# Side-chain edits to a minibinder against uroporphyrin-III methyltransferase

An arginine projects from a surface loop of bacterial uroporphyrin-III methyltransferase, close to a tryptophan, and marks the site addressed by a 65-residue minibinder. The binder meets this surface with two helices and the loop between them. All structures and effects on binding are a prediction model's estimates, presumably reasonable but not measured.

Target sequence: MSTTIPADNIRLKRAYEKPADTDGVRILVDRLWPRGVSKEAAALDQWMKDIAPSSALRKWFGHDPARWPEFQQRYEVELRDHSEQLAELRAAARKGPITLVYSAHDEQHNDAVVLRRLLLGRKPAA

Starting binder sequence: NLIAGLTKAEFNEKKELNEILYEYEEQPLEPADEPTAEDKEYNRKADRYYELYKIYLAAYNAGLQ

This is the structural model for those sequences.
Amino acid sequence: MSTTIPADNIRLKRAYEKPADTDGVRILVDRLWPRGVSKEAAALDQWMKDIAPSSALRKWFGHDPARWPEFQQRYEVELRDHSEQLAELRAAARKGPITLVYSAHDEQHNDAVVLRRLLLGRKPAA
Amino acid sequence: NLIAGLTKAEFNEKKELNEILYEYEEQPLEPADEPTAEDKEYNRKADRYYELYKIYLAAYNAGLQ
Repeated sequence: MSTTIPADNIRLKRAYEKPADTDGVRILVDRLWPRGVSKEAAALDQWMKDIAPSSALRKWFGHDPARWPEFQQRYEVELRDHSEQLAELRAAARKGPITLVYSAHDEQHNDAVVLRRLLLGRKPAA
Repeated sequence: NLIAGLTKAEFNEKKELNEILYEYEEQPLEPADEPTAEDKEYNRKADRYYELYKIYLAAYNAGLQ
């Protein structure tokens, strides 16, 4: 039986914010590199680009608030194909803090929010 | 006339910015040492898009009234 991951062990931070020691393991979860952020400034431990939503899903969503509930469902379906990467993230989060790094401006309605919720085993939020 | 809290001109600007930003994001980028002029222009447009998006989102949420 898997140990419950503390919610504070999976953190979210925009790629444009300054890295901090408290970020723990820093993992970029965007498929494309954040514009204007150098490799040194990003200070990433890993770029897990394949876990990001498909290009078609991201384009369809377009940050449309009416599509947010369906986006969450469709992205969670896509994540079923990434069981090894999800297990890797959960294992890291059990050992200490990890930070999912993302580039979206909307800090509440983005793919990293969905990924964190799924990793923690929580239900979708509005 | 407003469209989700935006004037027609602002709504069209938001749509145009979304297209422009998507085109920038479709170009694969390797990490660079410093932001380019193109990166700065992208980020300026993204900031403007987000301003309009916040208005749109607030009106969308209020439309549940």

Each candidate is made from, and compared with, the best design so far, called the template. Edits always refer to binder residues.

## 1. L29W

L29W may leave the binder about as potent as the template in predicted binding to the target. L29, in the binder's loop, rests against target R35. The tryptophan cannot be placed reliably, and its extra bulk brings no evident benefit, so leucine stays.

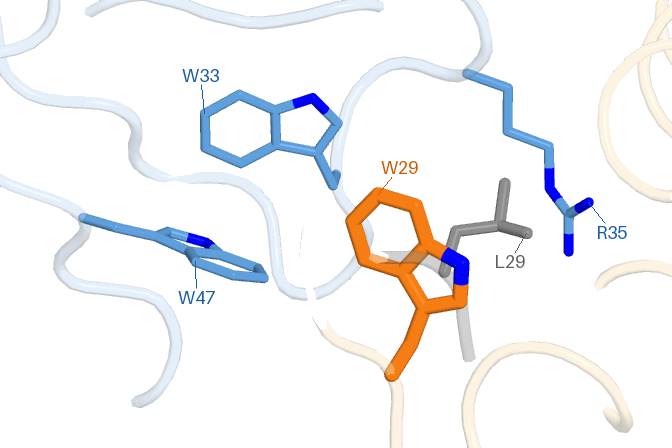
L29W with target W33, R35 and W47, showing the old side chain in gray, the new one in orange and target residues in blue. These views use one predicted model apiece and draw its polar contacts as dashes; the description keeps to bonds found in a majority of the models.

## 2. D39N

The D39N candidate is predicted to bind less strongly. D39, on the binder's second helix, lies against target R35 and G36 and forms a salt bridge with the arginine. The new geometry is uncertain, but asparagine keeps the size while dropping the charge, which suggests that the charge matters.

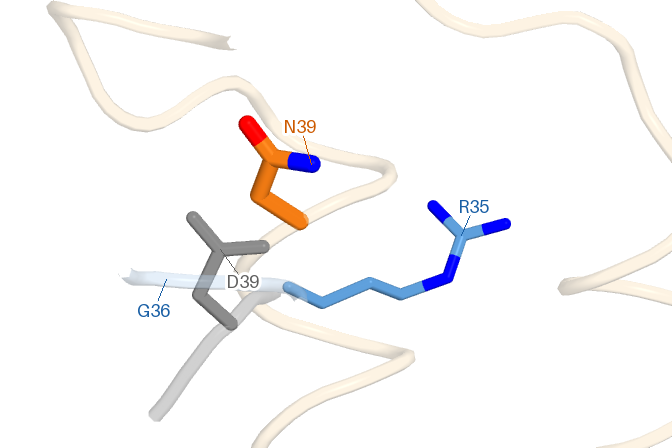
D39N with target R35 and G36.

## 3. Y24V and P31W

Predicted binding after Y24V and P31W is weaker. In the template, first-helix Y24 contacts target R35, and loop residue P31 sits against target W33 and K39. Neither replacement has a dependable position, and the loss cannot be assigned to either alone.

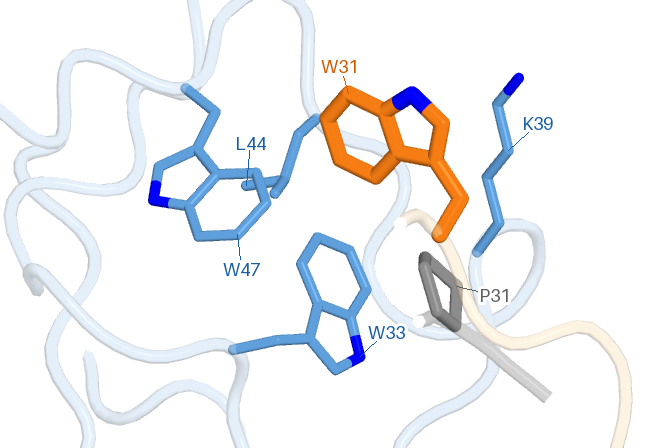
P31W with target W33, K39, L44 and W47.

## 4. Y22W

In the Y22W candidate, modelled recognition of the target improves over the template. Both rings at this first-helix position lie against target R58 and K59. The larger indole may cover these long, positively charged side chains more fully. Y22W is carried forward.

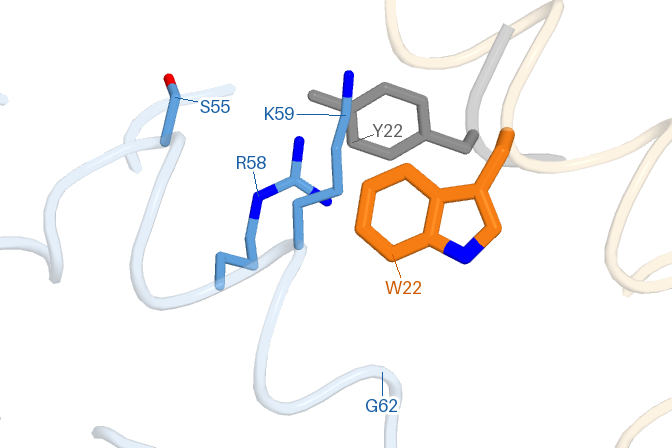
Y22W with target S55, R58, K59 and G62.

## 5. A46I

Owing to A46I, the complex is expected to weaken. A46, on the binder's second helix, only grazes target H105. A branched isoleucine may be too large for the space, although no reliable structure confirms crowding.

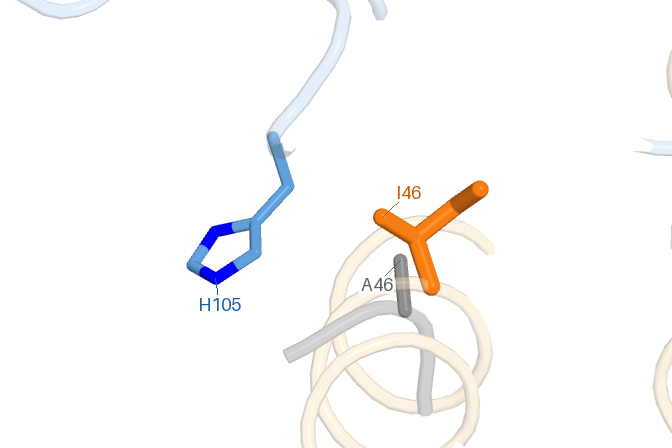
A46I with target H105.

## 6. D39K

D39K is predicted to leave the binder far less able to bind the target. The edit replaces the salt-bridge partner of target R35 with a positive charge. The lysine's placement is uncertain, but the pattern fits electrostatics: neutralizing the aspartate is costly, and reversing its charge is much more so.

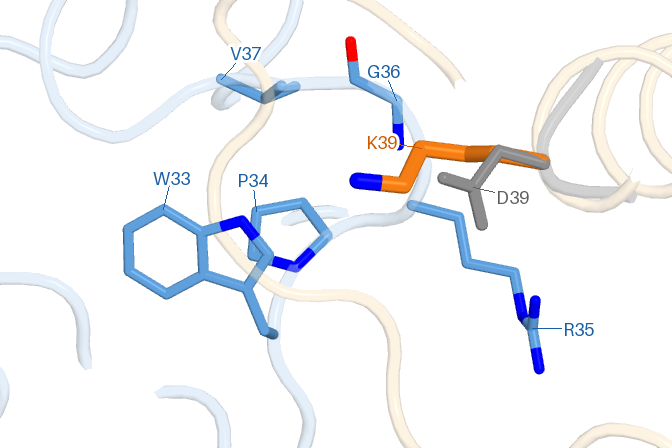
D39K laid onto the template's pose, with target W33, P34, R35, G36 and V37.

## 7. Y60Q

Y60Q may render the binder less potent than the template in predicted binding. Y60, late in the binder's second helix, covers target P65 and A66. The glutamine's contacts are unresolved, but a flexible amide plausibly suits this nonpolar patch less well than a ring.

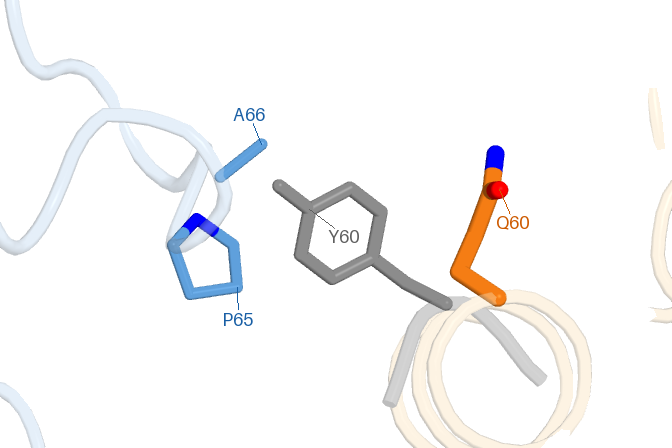
Y60Q with target P65 and A66.

## 8. Y24E

The Y24E candidate is expected to bind less strongly. Template Y24 leans on target R35 and also makes a backbone hydrogen bond with it. Glutamate could in principle pair with the arginine, but no clear arrangement emerges. Loss of the ring's packing is a likely cause.

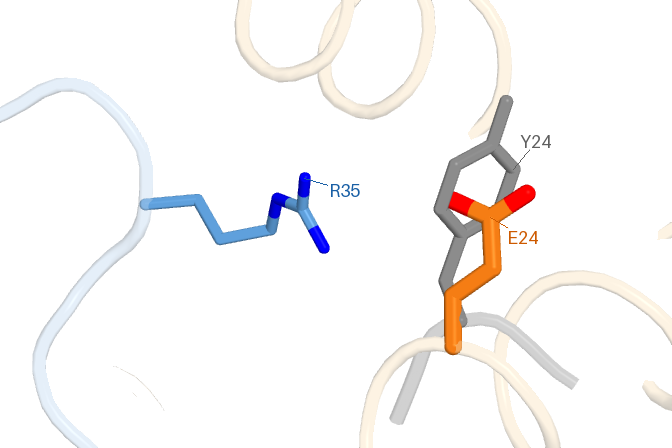
Y24E with target R35.

## 9. L29Y

Computed binding after L29Y is much stronger. In the current template, the leucine contacts target W33 and R35. Tyrosine keeps both contacts and adds a hydrogen bond to the backbone of target G36. Since tryptophan gives no gain on the earlier template, this bond probably matters more than aromatic bulk alone. L29Y joins the template.

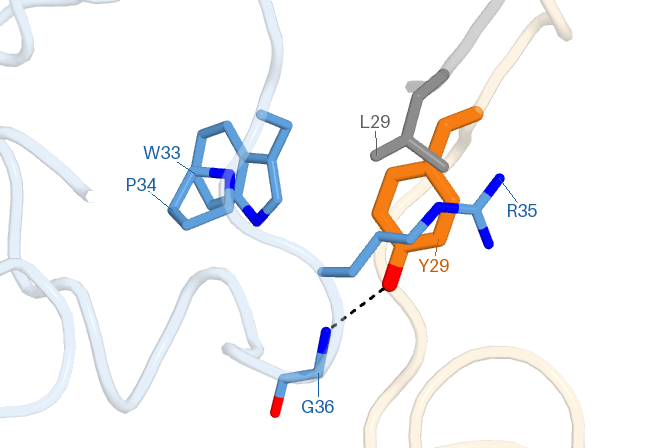
L29Y with target W33, P34, R35 and G36.

## 10. P31E

In the P31E candidate, predicted recognition is far poorer than in the template. Glutamate retains the proline's contacts with target W33 and K39 and also reaches target W47, so the contacts do not explain the drop. Proline may hold the binder's loop in shape, and a carboxylate may be poorly solvated beside the tryptophans.

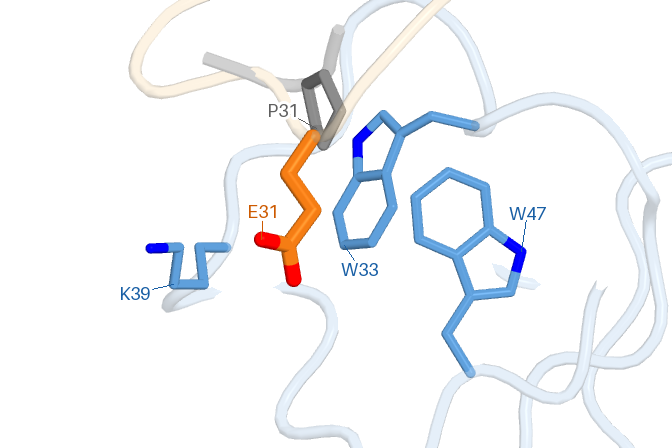
P31E with target W33, K39 and W47, the template binder laid onto the new pose.

## 11. Y49L and Y56Q

Owing to Y49L and Y56Q together, the modelled complex strengthens. On the binder's second helix, Y49 only brushes target G62 and H63, whereas leucine settles against that histidine. Binder Q56 keeps the former tyrosine's contact with target P65.

The first helix also gains hydrogen bonds, from binder K14 to the backbone of target G62 and H63, and from binder N18 to that of target G62. Binder N43 loses its hydrogen bond to target Y16. The smaller side chains may let the first helix approach this target loop, but neither edit is tested alone. Both are carried forward.

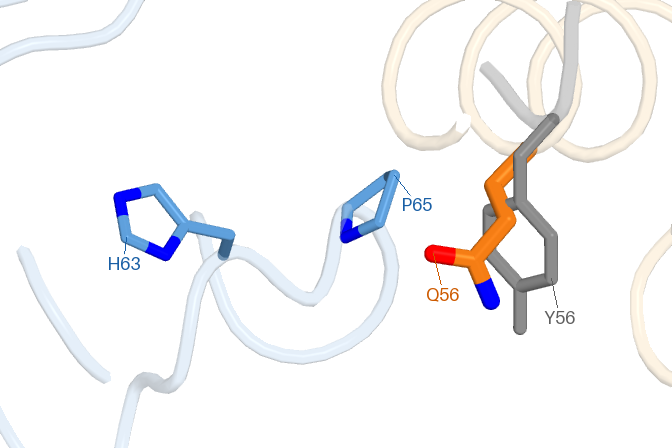
Y56Q with target H63 and P65.

## 12. R44A

R44A is expected to leave the binder about as able to bind the target. Neither side chain at this second-helix position makes a lasting target contact. Elsewhere, binder E26 gains a salt bridge with target K59 and binder W22 loses contact with target R58, with no evident net effect. The template keeps its arginine.

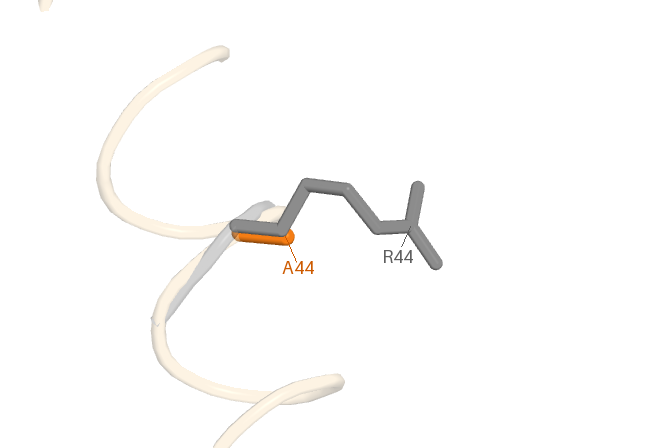
R44A, with no target residue close enough to be drawn.

## 13. Y29D

Y29D may lower the binder's predicted binding potency relative to the template. The tyrosine's packing with target W33 and R35 disappears, as does its hydrogen bond to target G36. Aspartate instead touches target L32 and hydrogen-bonds to the backbone of target W33, apparently an inadequate exchange.

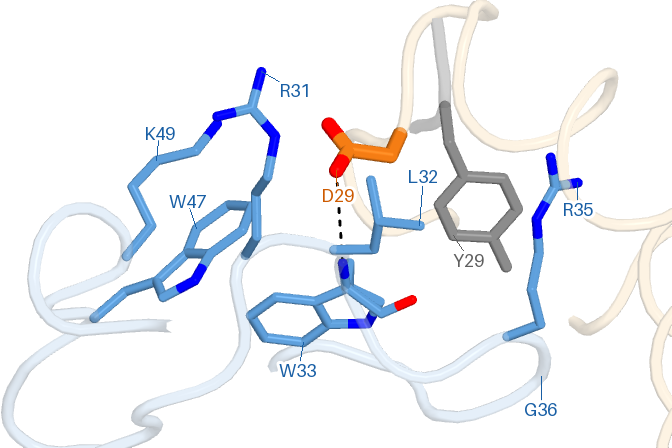
Y29D with nearby target residues including L32, W33, R35 and G36.

## 14. D33E

The D33E candidate is predicted to bind about as strongly as the template. Both acids at this loop position merely skim target S38, so the added length has little to act on. Binder E26 again pairs with target K59 while binder W22 parts from target R58. The edit is not retained.

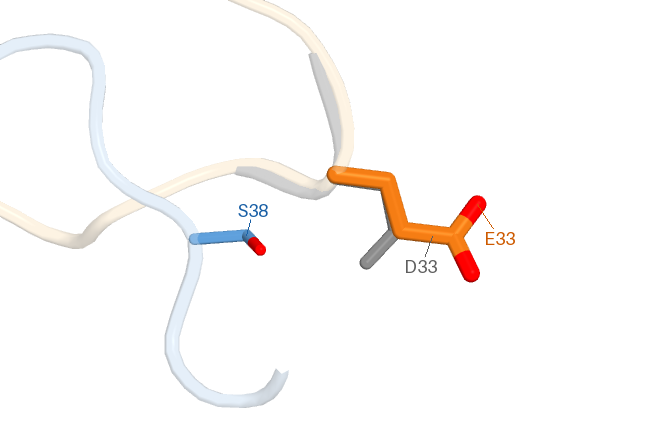
D33E with target S38.

## 15. Y29E

Binding after Y29E is predicted to be weaker. The new glutamate forms a salt bridge with target R35, as does binder E38, but the tyrosine's packing and its bond to target G36 are lost. As with aspartate, an acid here seems unable to replace a ring that both packs and hydrogen-bonds.

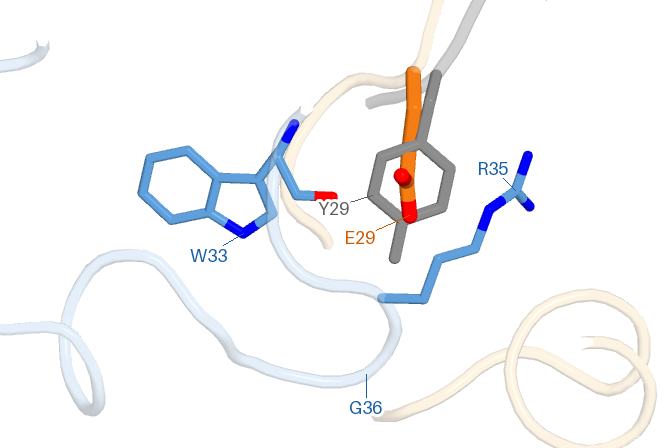
Y29E with target W33, R35 and G36.

## 16. Y50K

In the Y50K candidate, computed recognition of the target is far poorer. Y50, on the binder's second helix, lies across target H105 and D106. Lysine keeps only the histidine contact and brings its positive charge close to target R14. Reduced packing and repulsion probably both contribute.

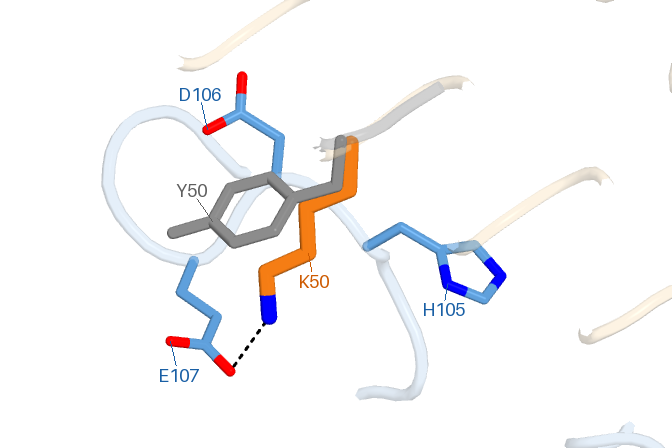
Y50K with target H105, D106 and E107.

## 17. D47Q and Y50K

With D47Q and Y50K, the complex is expected to weaken greatly. Template D47 hydrogen-bonds to target H105, one helical turn from binder Y50, and neither replacement can be located with confidence. Y50K alone causes a large predicted loss, so D47Q offers no evident rescue and its own effect remains unknown.

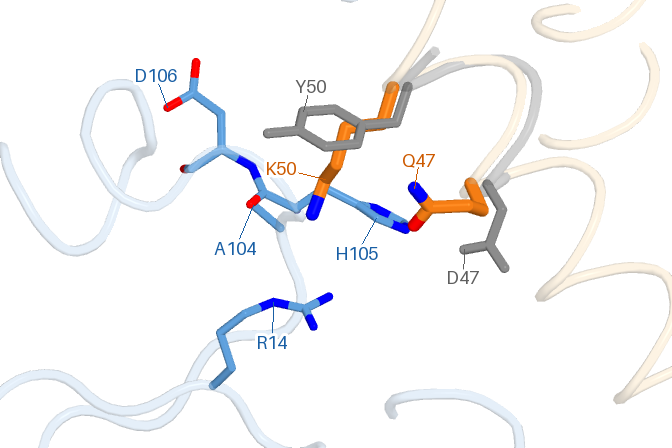
D47Q and Y50K laid onto the template's pose, with target R14, A104, H105 and D106.

## 18. D33T

D33T is predicted to leave the binder roughly as able to bind. Threonine, like aspartate, makes only glancing contact with target S38, suggesting that charge is dispensable here. The salt bridge from binder E26 to target K59 reappears, and binder W22 again loses target R58. The template is unchanged.

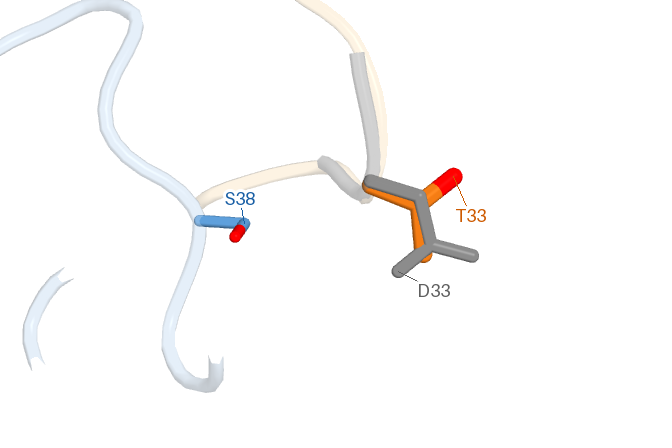
D33T with target S38.

## 19. Y50W

Y50W may leave the binder about equally potent in modelled binding. Tryptophan covers target H105 and D106 as tyrosine does, which points to the aromatic face as the useful feature. The same trade of contacts at binder E26 and W22 recurs, and tyrosine is kept.

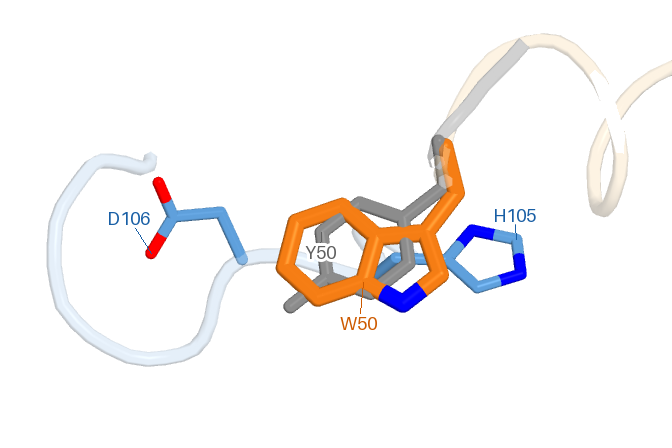
Y50W with target H105 and D106.

## The best design and what the target favors

The best design carries Y22W, L29Y, Y49L and Y56Q. It is predicted to bind far better than the starting binder, with a confidently modelled interface.

Final binder sequence: NLIAGLTKAEFNEKKELNEILWEYEEQPYEPADEPTAEDKEYNRKADRLYELYKIQLAAYNAGLQ

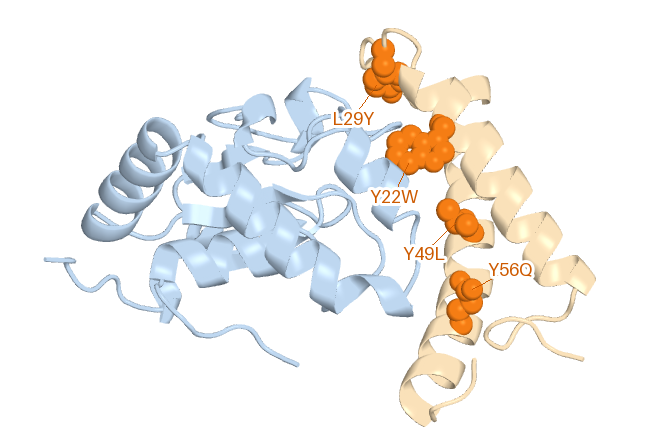
The final complex, with the target in pale blue, the binder in pale orange and the side chains that differ from the start as orange spheres.

The predictions favor a binder that surrounds the target loop from W33 to G36, centered on R35. Binder position 39 calls for a negative charge to pair with that arginine. Position 29 does best with a tyrosine that packs and hydrogen-bonds to the target backbone, supported by proline at 31 and tyrosine at 24.

Elsewhere, the predictions favor aromatic side chains at three binder positions: tryptophan at 22 against target R58 and K59, tyrosine or tryptophan at 50 over target H105 and D106, and tyrosine at 60 on target P65 and A66. Near target H63 and P65, leucine and glutamine at binder positions 49 and 56 are jointly preferred to tyrosines. Binder positions 33 and 44 tolerate the replacements tried.

The predictions weigh against neutralizing or reversing the charge at binder position 39, and against isoleucine at 46, lysine at 50 and glutamine at 60. They also disfavor acids at binder positions 24, 29 and 31, even though each lies beside a positively charged target residue.